Biochemist: This site mixes greasy side chains with acids and bases, so a binder has to cover the former without stranding the latter. The target is the co-chaperone DjlA N-terminal domain-containing protein from Hyphomicrobiales, and the binder is an 86-residue minibinder.

Target sequence: MFDQLRRLLSDFTGEGEHDAFAVDDWRVAAAAMLVSLIGADGVATEREKTVLHDVLKARFSLDEAETADLMEAARRREADSIDLYGFTSVLKRSLDAEGRAGVVEMMWEIVFADGAAHELEDSIVWRAADLLGVSDRERVELKRRIAARVRPAGVEQV

Starting binder: MKTVEEIKREIAEIIRERFRDYPIEISVDEVEEDGKEYLRFYLDEPRANIGMQIYLRPDGDYEMARRIINWHYREFVRYIRRLEAQ

The predicted pose of the binder on its target:
């Protein structure tokens, strides 16, 4: 899907081969959107960063070193003033409809892992889903499914 | 007691004030999703061919509306700055 381009960028940069995350790796764009989400109402807390770390690790089946590399790449992309339109453009080129819905699902996982969704997070996920071409019905279905699985914030380990 | 039309106008004023540095055009319609009513504000910046949609509840919670509008504003500014740097 995005692997051929990723391999080419990895070879060009000279970084670690399969564990390096190139600028255009779709997982970097997805992670950067999640960084933007947890910081939406201010500075992301250490708890929010830990939740993000755990979701990325689980969803992408990464080890600790790979997760750290992805987090740093995402932080750099987010800090470089790359915006939501830029991130969703990468994801639309790299992912089919099911994959784009999976990104929206990850956004809901982040939202509910820290507690109940607020109207602000709803608006953010709505905008991202719109830009990714994920239907309103599917966005709501994903929200309901994730909300049913995720326990209140007081259950989650740091 | 505020009507939906009054809420539309007041939110549009909040949007206009936040985006006052940009020549945006604002329109609004009503949408229903999952049995709930939303206001859908269309913001269009015609010179840069940029548009966005902001979804808000018609409940008169202007503090929440401002937070949502501010987030969309910051993302819009980041996008504009990226285009200007190209």

Structural biologist: All the structures and binding changes here come from prediction, and none is measured. At the start, the binder's second helix lies against target A40, L120, I124 and Y85, while its strands and a loop reach target W126. Each variant is compared with the parent sequence, meaning the best design so far.

Biochemist: Is E33Q+Y38R+R74S worth synthesizing for tighter binding?

Structural biologist: No, it is predicted to bind worse. In the binder's loop, Q33 still touches target W126 but gives up the salt bridge to R139 and the packing on V140. Strand residue 38 loses its hold on W126, while helix residue 74 had little contact to lose. Thinner coverage around W126 may be the cost, though no single swap can be blamed.

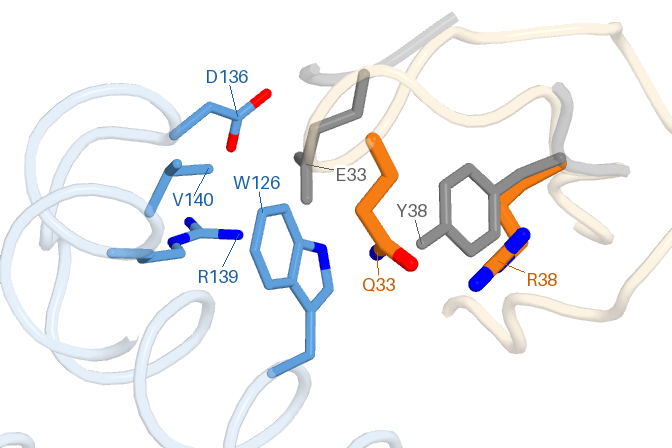
E33Q and Y38R near target W126, D136, R139 and V140, with old side chains gray, new ones orange and target residues blue. Here and below, any dashes link polar atoms that lie close in one sampled model; only those that persist from model to model count as bonds in the text.

Biochemist: Does D34S make the binder stickier?

Structural biologist: No, it is modelled as about equally sticky, so the parent stays. Loop residue D34 packs on target V140 and pairs with R144, whereas serine only grazes V140. That salt bridge seems dispensable.

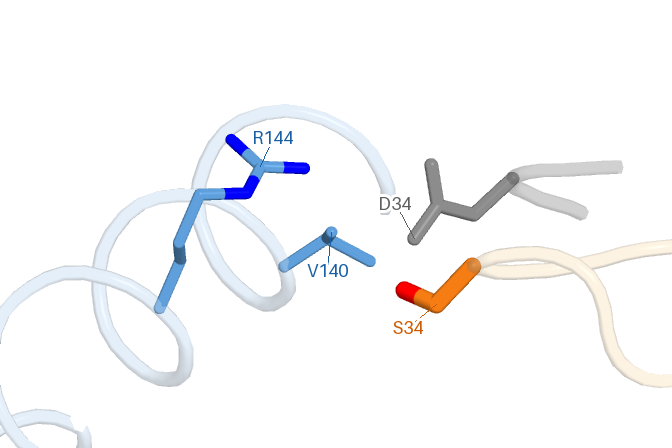
D34S beside target V140 and R144.

Biochemist: Would you keep Y55K or drop it?

Structural biologist: Keep it as the new parent; predicted binding improves. On the third strand, lysine packs on target W126 as tyrosine did, despite the like charge of target R139 nearby. Binder R40 and Q53 replace E33 and Y38 against W126, and binder W71 gains target L84. The benefit may lie in that repacking.

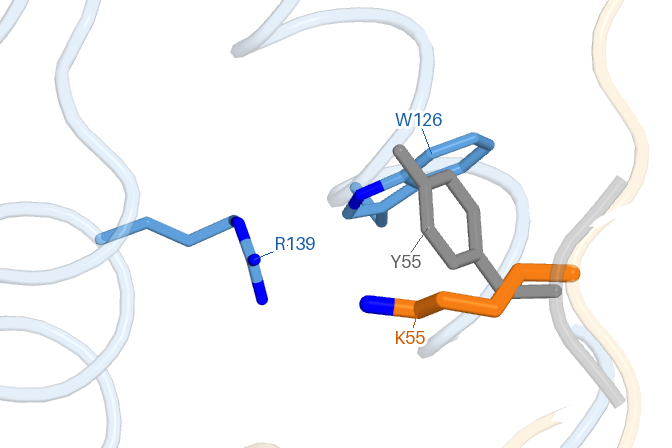
Y55K with target W126 and R139.

Biochemist: Is Y79V a gain or a loss?

Structural biologist: A loss, by the prediction. Y79, on the second helix, rests on target D83 and Y85, but valine hardly reaches D83 and misses Y85. Binder R78 also loses its bonds to target E78, and binder G51 its backbone bond to R127. Valine is probably too short.

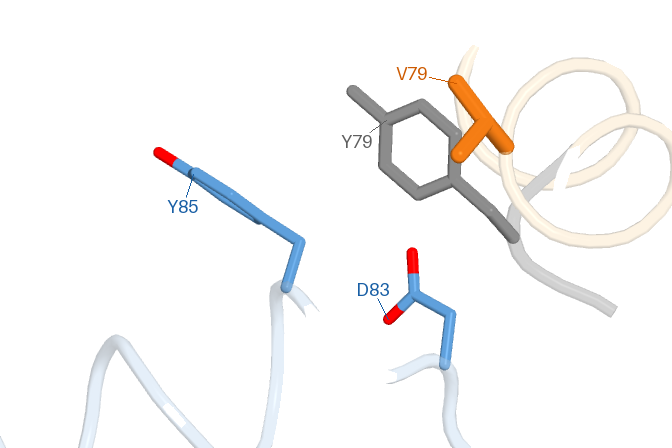
Y79V beside target D83 and Y85.

Biochemist: Does E33P+R74M+R82Y improve binding, or is it a liability?

Structural biologist: It improves computed binding and becomes the parent. Proline packs on target D136, removing an acid that sat near that acid, albeit one paired with R139. The binder shifts, its R40 forming a salt bridge with D136 and its Y42 meeting W126. On the helix, M74 has no lasting contact, and Y82 trades a salt bridge with target D83 for packing on target I82. This variant alone cannot divide the credit.

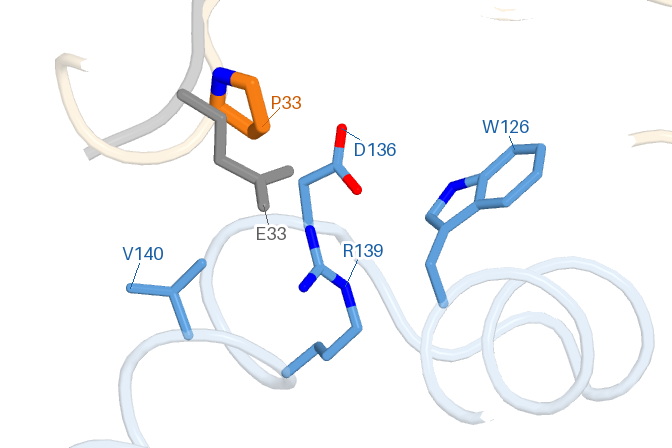
E33P among target W126, D136, R139 and V140.

Biochemist: Would K55Y be worth making now?

Structural biologist: Probably not; predicted binding looks unchanged, and lysine stays. In the shifted pose, binder residue 55 has left target W126 and hydrogen-bonds to E119 through backbone, which either residue can do. The earlier advantage of lysine apparently depended on its surroundings.

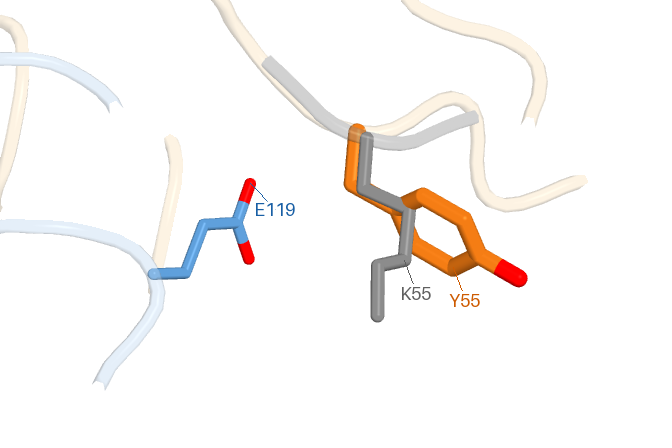
K55Y next to target E119.

Biochemist: Does P33E make it stickier?

Structural biologist: No, far less sticky in the model. Glutamate leaves target D136, touches V140 and sits near another acid, D122. The pose moves, and binder Y42 loses W126. Binder D34 and K55 gain salt bridges, which evidently don't compensate. This single swap shows that proline matters here, perhaps by stiffening the loop and keeping charge away from the target's acids.

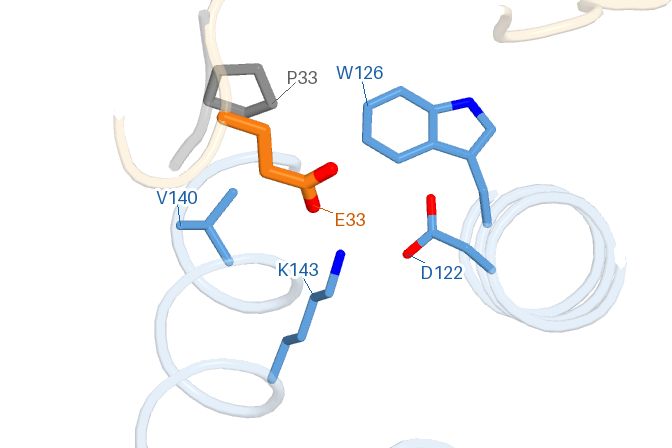
P33E with target D122, W126, V140 and K143, the old binder laid onto the new pose.

Biochemist: Keep or drop D34Q+N49T+E75Y?

Structural biologist: Drop it; predicted binding suffers badly. Loop residue 34 lets go of target V140, and strand residue 49 keeps its backbone bond to R127 but loses the one to Y85. On the helix, Y75 adds a hydrogen bond to target S36 and packs on S36, D83 and L84, which glutamate only brushed. The contacts don't readily explain so large a fall.

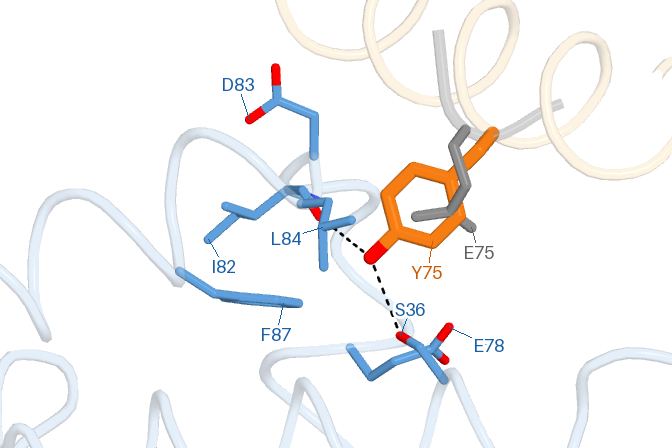
E75Y among target S36, D83 and L84.

Biochemist: In your view, is G51D+I68M+R78G a gain or a loss?

Structural biologist: A large predicted loss, with no dependable placement of the binder. In the parent, strand residue G51 lies near target Y85, W126 and R127, helix residue I68 packs on E119, L120 and S123, and binder R78 bonds to target E78. Aspartate could crowd the strand, methionine could fit less snugly, and glycine could loosen the helix, but these are guesses.

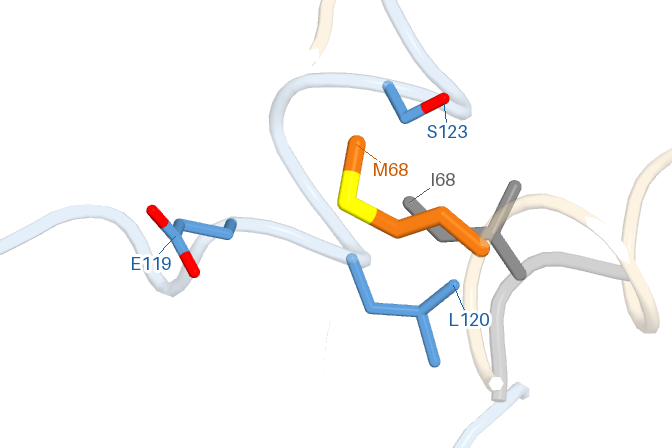
I68M with target E119, L120 and S123.

Biochemist: Is Y38R+R67Y+R78Y an improvement or a liability?

Structural biologist: A serious liability, according to the model, which again cannot settle on a pose. Binder Y38 and R67 only skim target D122 and L120 in the parent. The clearest sacrifice is binder R78's salt bridge to target E78, which tyrosine cannot make, though its share of the damage is unknown.

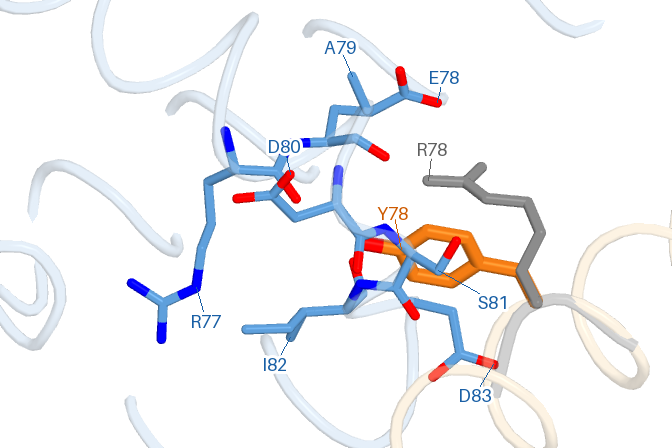
R78Y near target E78, S81 and D83, the variant laid onto the earlier design's pose.

Biochemist: Should I synthesize W71Q?

Structural biologist: No, it is expected to bind far worse, and no reliable complex emerges. From the second helix, W71 covers target A40, L84, L120 and I124, all nonpolar. Glutamine is smaller and polar, so it presumably leaves that patch poorly covered. With only one swap, this is good evidence that the tryptophan is an anchor.

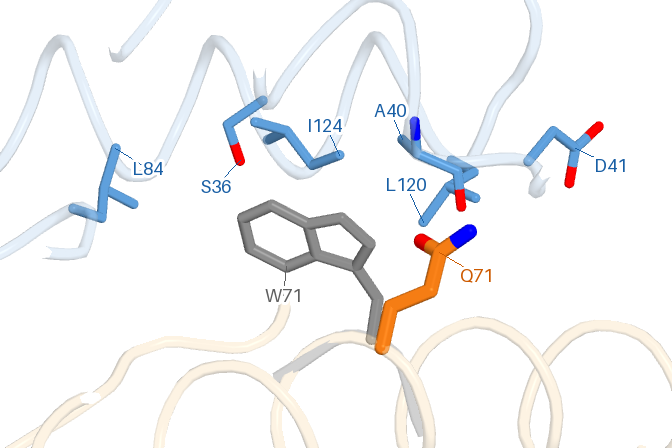
W71Q facing target A40, L84, L120 and I124, the variant laid onto the earlier design's pose.

Biochemist: Is the binder stickier with K55Y+E75D+Y82R?

Structural biologist: Yes, it is predicted to be stickier, and this becomes the parent. The shorter D75 packs on target D83 and L84 and hydrogen-bonds to the L84 backbone. Binder R82 leaves target I82 to recover its salt bridge with D83, Y55 adds packing on E119, and binder H72 bonds to S123. K55Y alone was neutral, which points toward the helix swaps or the combination.

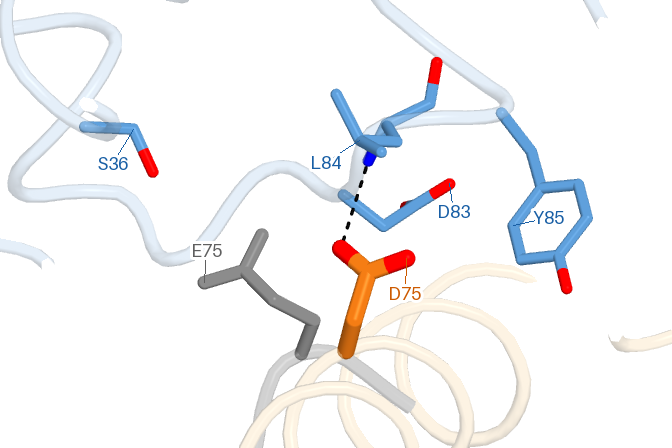
E75D beside target S36, D83, L84 and Y85.

Biochemist: Would you keep Y79K?

Structural biologist: Either way; computed binding hardly shifts, so tyrosine stays. Lysine packs on the same target residues, D83 and Y85, although binder N49 loses its backbone bond to Y85. Taken with the valine result, this suggests that position 79 needs reach more than a ring.

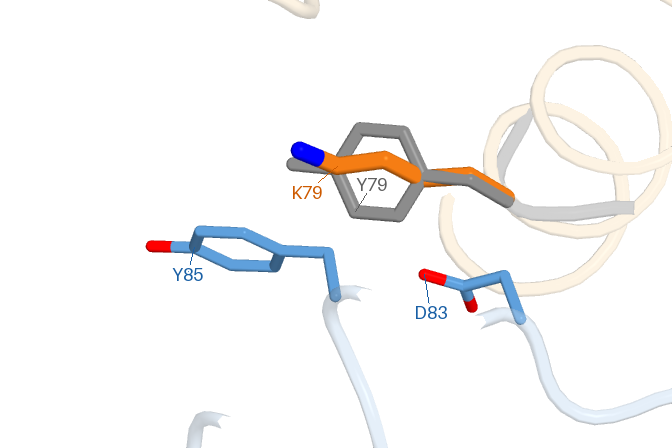
Y79K against target D83 and Y85.

Biochemist: Gain or loss for P33Q+R57E+D75P?

Structural biologist: The model sees a heavy loss and offers no trustworthy pose. Binder loop residue R57 pairs with target E119 in the parent, so glutamate would turn attraction into repulsion. Proline at 75 removes the acid that sat against L84 and may distort the helix, while the useful proline at 33 is gone. Any of these could contribute.

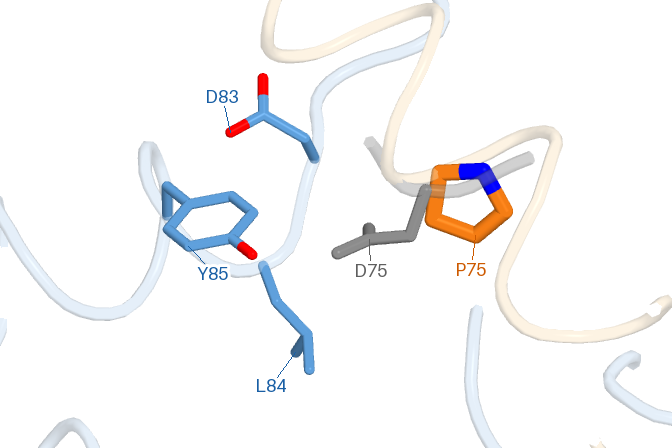
D75P near target D83, L84 and Y85, the variant laid onto the earlier design's pose.

Biochemist: Does I50V+R67S+I68E help binding or hurt it?

Structural biologist: It hurts predicted binding greatly, leaving the binder's position uncertain. Strand residue I50 and helix residue R67 have only glancing contacts in the parent. I68E is my main suspect, since it would put an acid against greasy target L120 and acidic E119, but it isn't isolated.

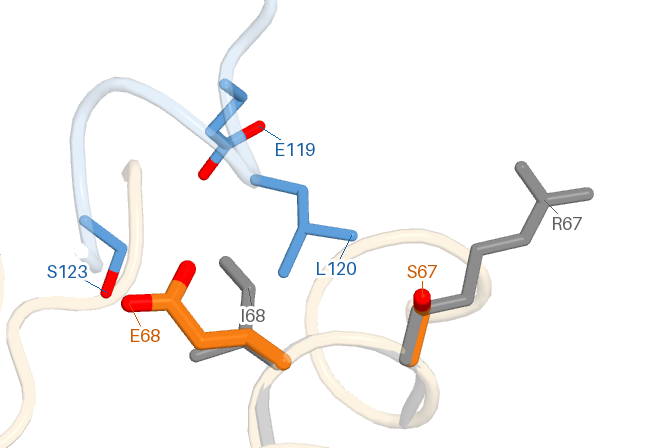
I68E and R67S near target E119, L120 and S123, the variant laid onto the earlier design's pose.

Biochemist: Is I68V+D75T+R78P worth making?

Structural biologist: No, the model expects weaker binding. All three sit on the second helix. V68 retains target L120 and S123 but loses E119, T75 exchanges D83 and the L84 hydrogen bond for target I82, and P78 scarcely meets S81, where arginine packed. Proline may also strain the helix, so several losses could be adding up.

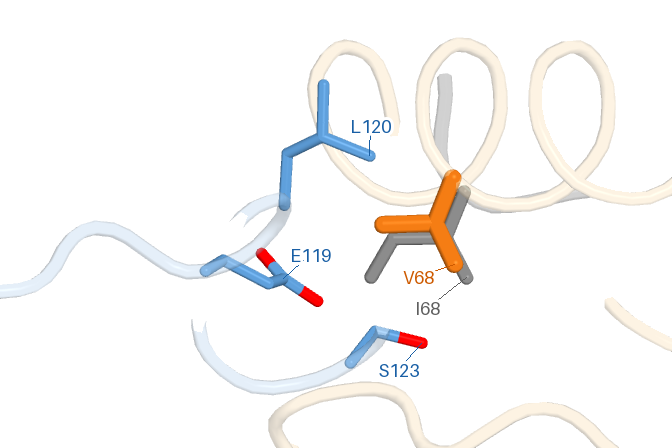
I68V with target E119, L120 and S123.

Biochemist: Does P33E+Q53N+W71F add stickiness?

Structural biologist: No, it is predicted to be far less sticky. F71 keeps target A40, L120 and I124 but misses L84. Strand residue 53 abandons S123 and W126 for a hydrogen bond to D130. E33 pairs with target R139, yet the pose moves and binder R40 loses W126 and D136. P33E was very costly alone, so phenylalanine cannot be judged from this.

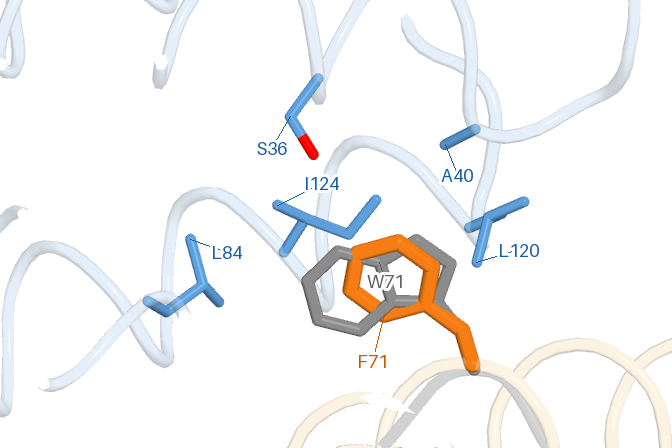
W71F facing target A40, L84, L120 and I124.

Biochemist: Keep or drop R40F+M52W+R57H?

Structural biologist: Drop it; modelled binding falls sharply. On the strands, F40 loses arginine's packing on target W126 and its salt bridge to D136, while W52 finds no stable contact. Loop residue H57 touches target E119 without the salt bridge. Binder Y42 also leaves W126, and N49 and Q53 lose backbone bonds. The added rings seem a poor trade for charge pairing and strand contacts.

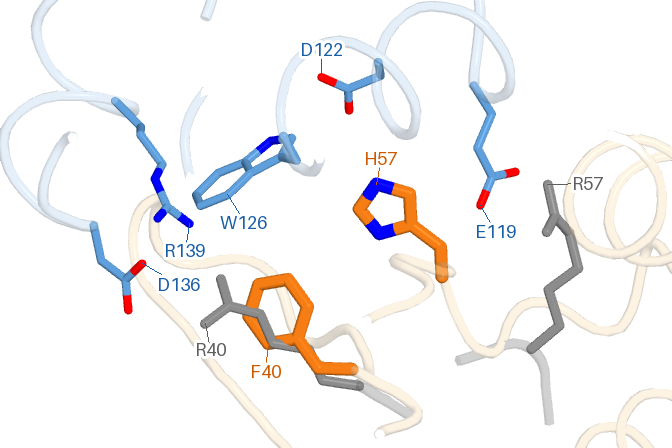
R40F and R57H with target E119, D122, W126, D136 and R139.

Biochemist: Which design comes out best overall?

Structural biologist: The parent produced by K55Y+E75D+Y82R, which is predicted to bind far better than the start. Positions 55 and 82 have returned to their original residues, so the net change is E33P+R74M+E75D.

Final binder: MKTVEEIKREIAEIIRERFRDYPIEISVDEVEPDGKEYLRFYLDEPRANIGMQIYLRPDGDYEMARRIINWHYMDFVRYIRRLEAQ

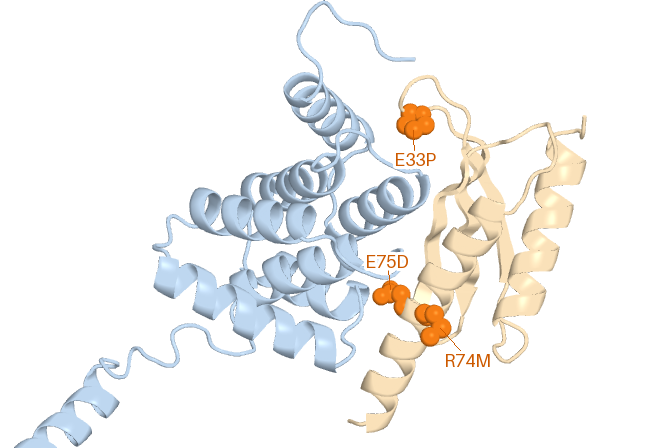
The whole final complex, with the target pale blue, the binder pale orange and side chains that differ from the start as orange spheres.

Biochemist: So what does this target want from a binder?

Structural biologist: The predictions favor a large nonpolar anchor, binder W71, over target A40, L84, L120 and I124, with M64 and I68 beside it on E119 and L120. Along that helix they favor a long side chain at 79 to reach target Y85 and, less certainly, aspartate at 75 against the L84 backbone. Proline suits loop position 33, in a pose where binder R40, Y42 and Q53 gather on target W126 and residues 49, 53 and 55 make backbone hydrogen bonds. Binder arginines 40, 57 and 82 meet target D136, E119 and D83, though their individual worth is unresolved.

The clearest things to avoid are glutamine at 71, glutamate at 33 and a short residue like valine at 79. Acids facing target E119, and proline or glycine in the contact helix, are suspect, but appear only alongside other swaps. Extra salt bridges do not guarantee better predicted binding, especially when the pose moves to make them.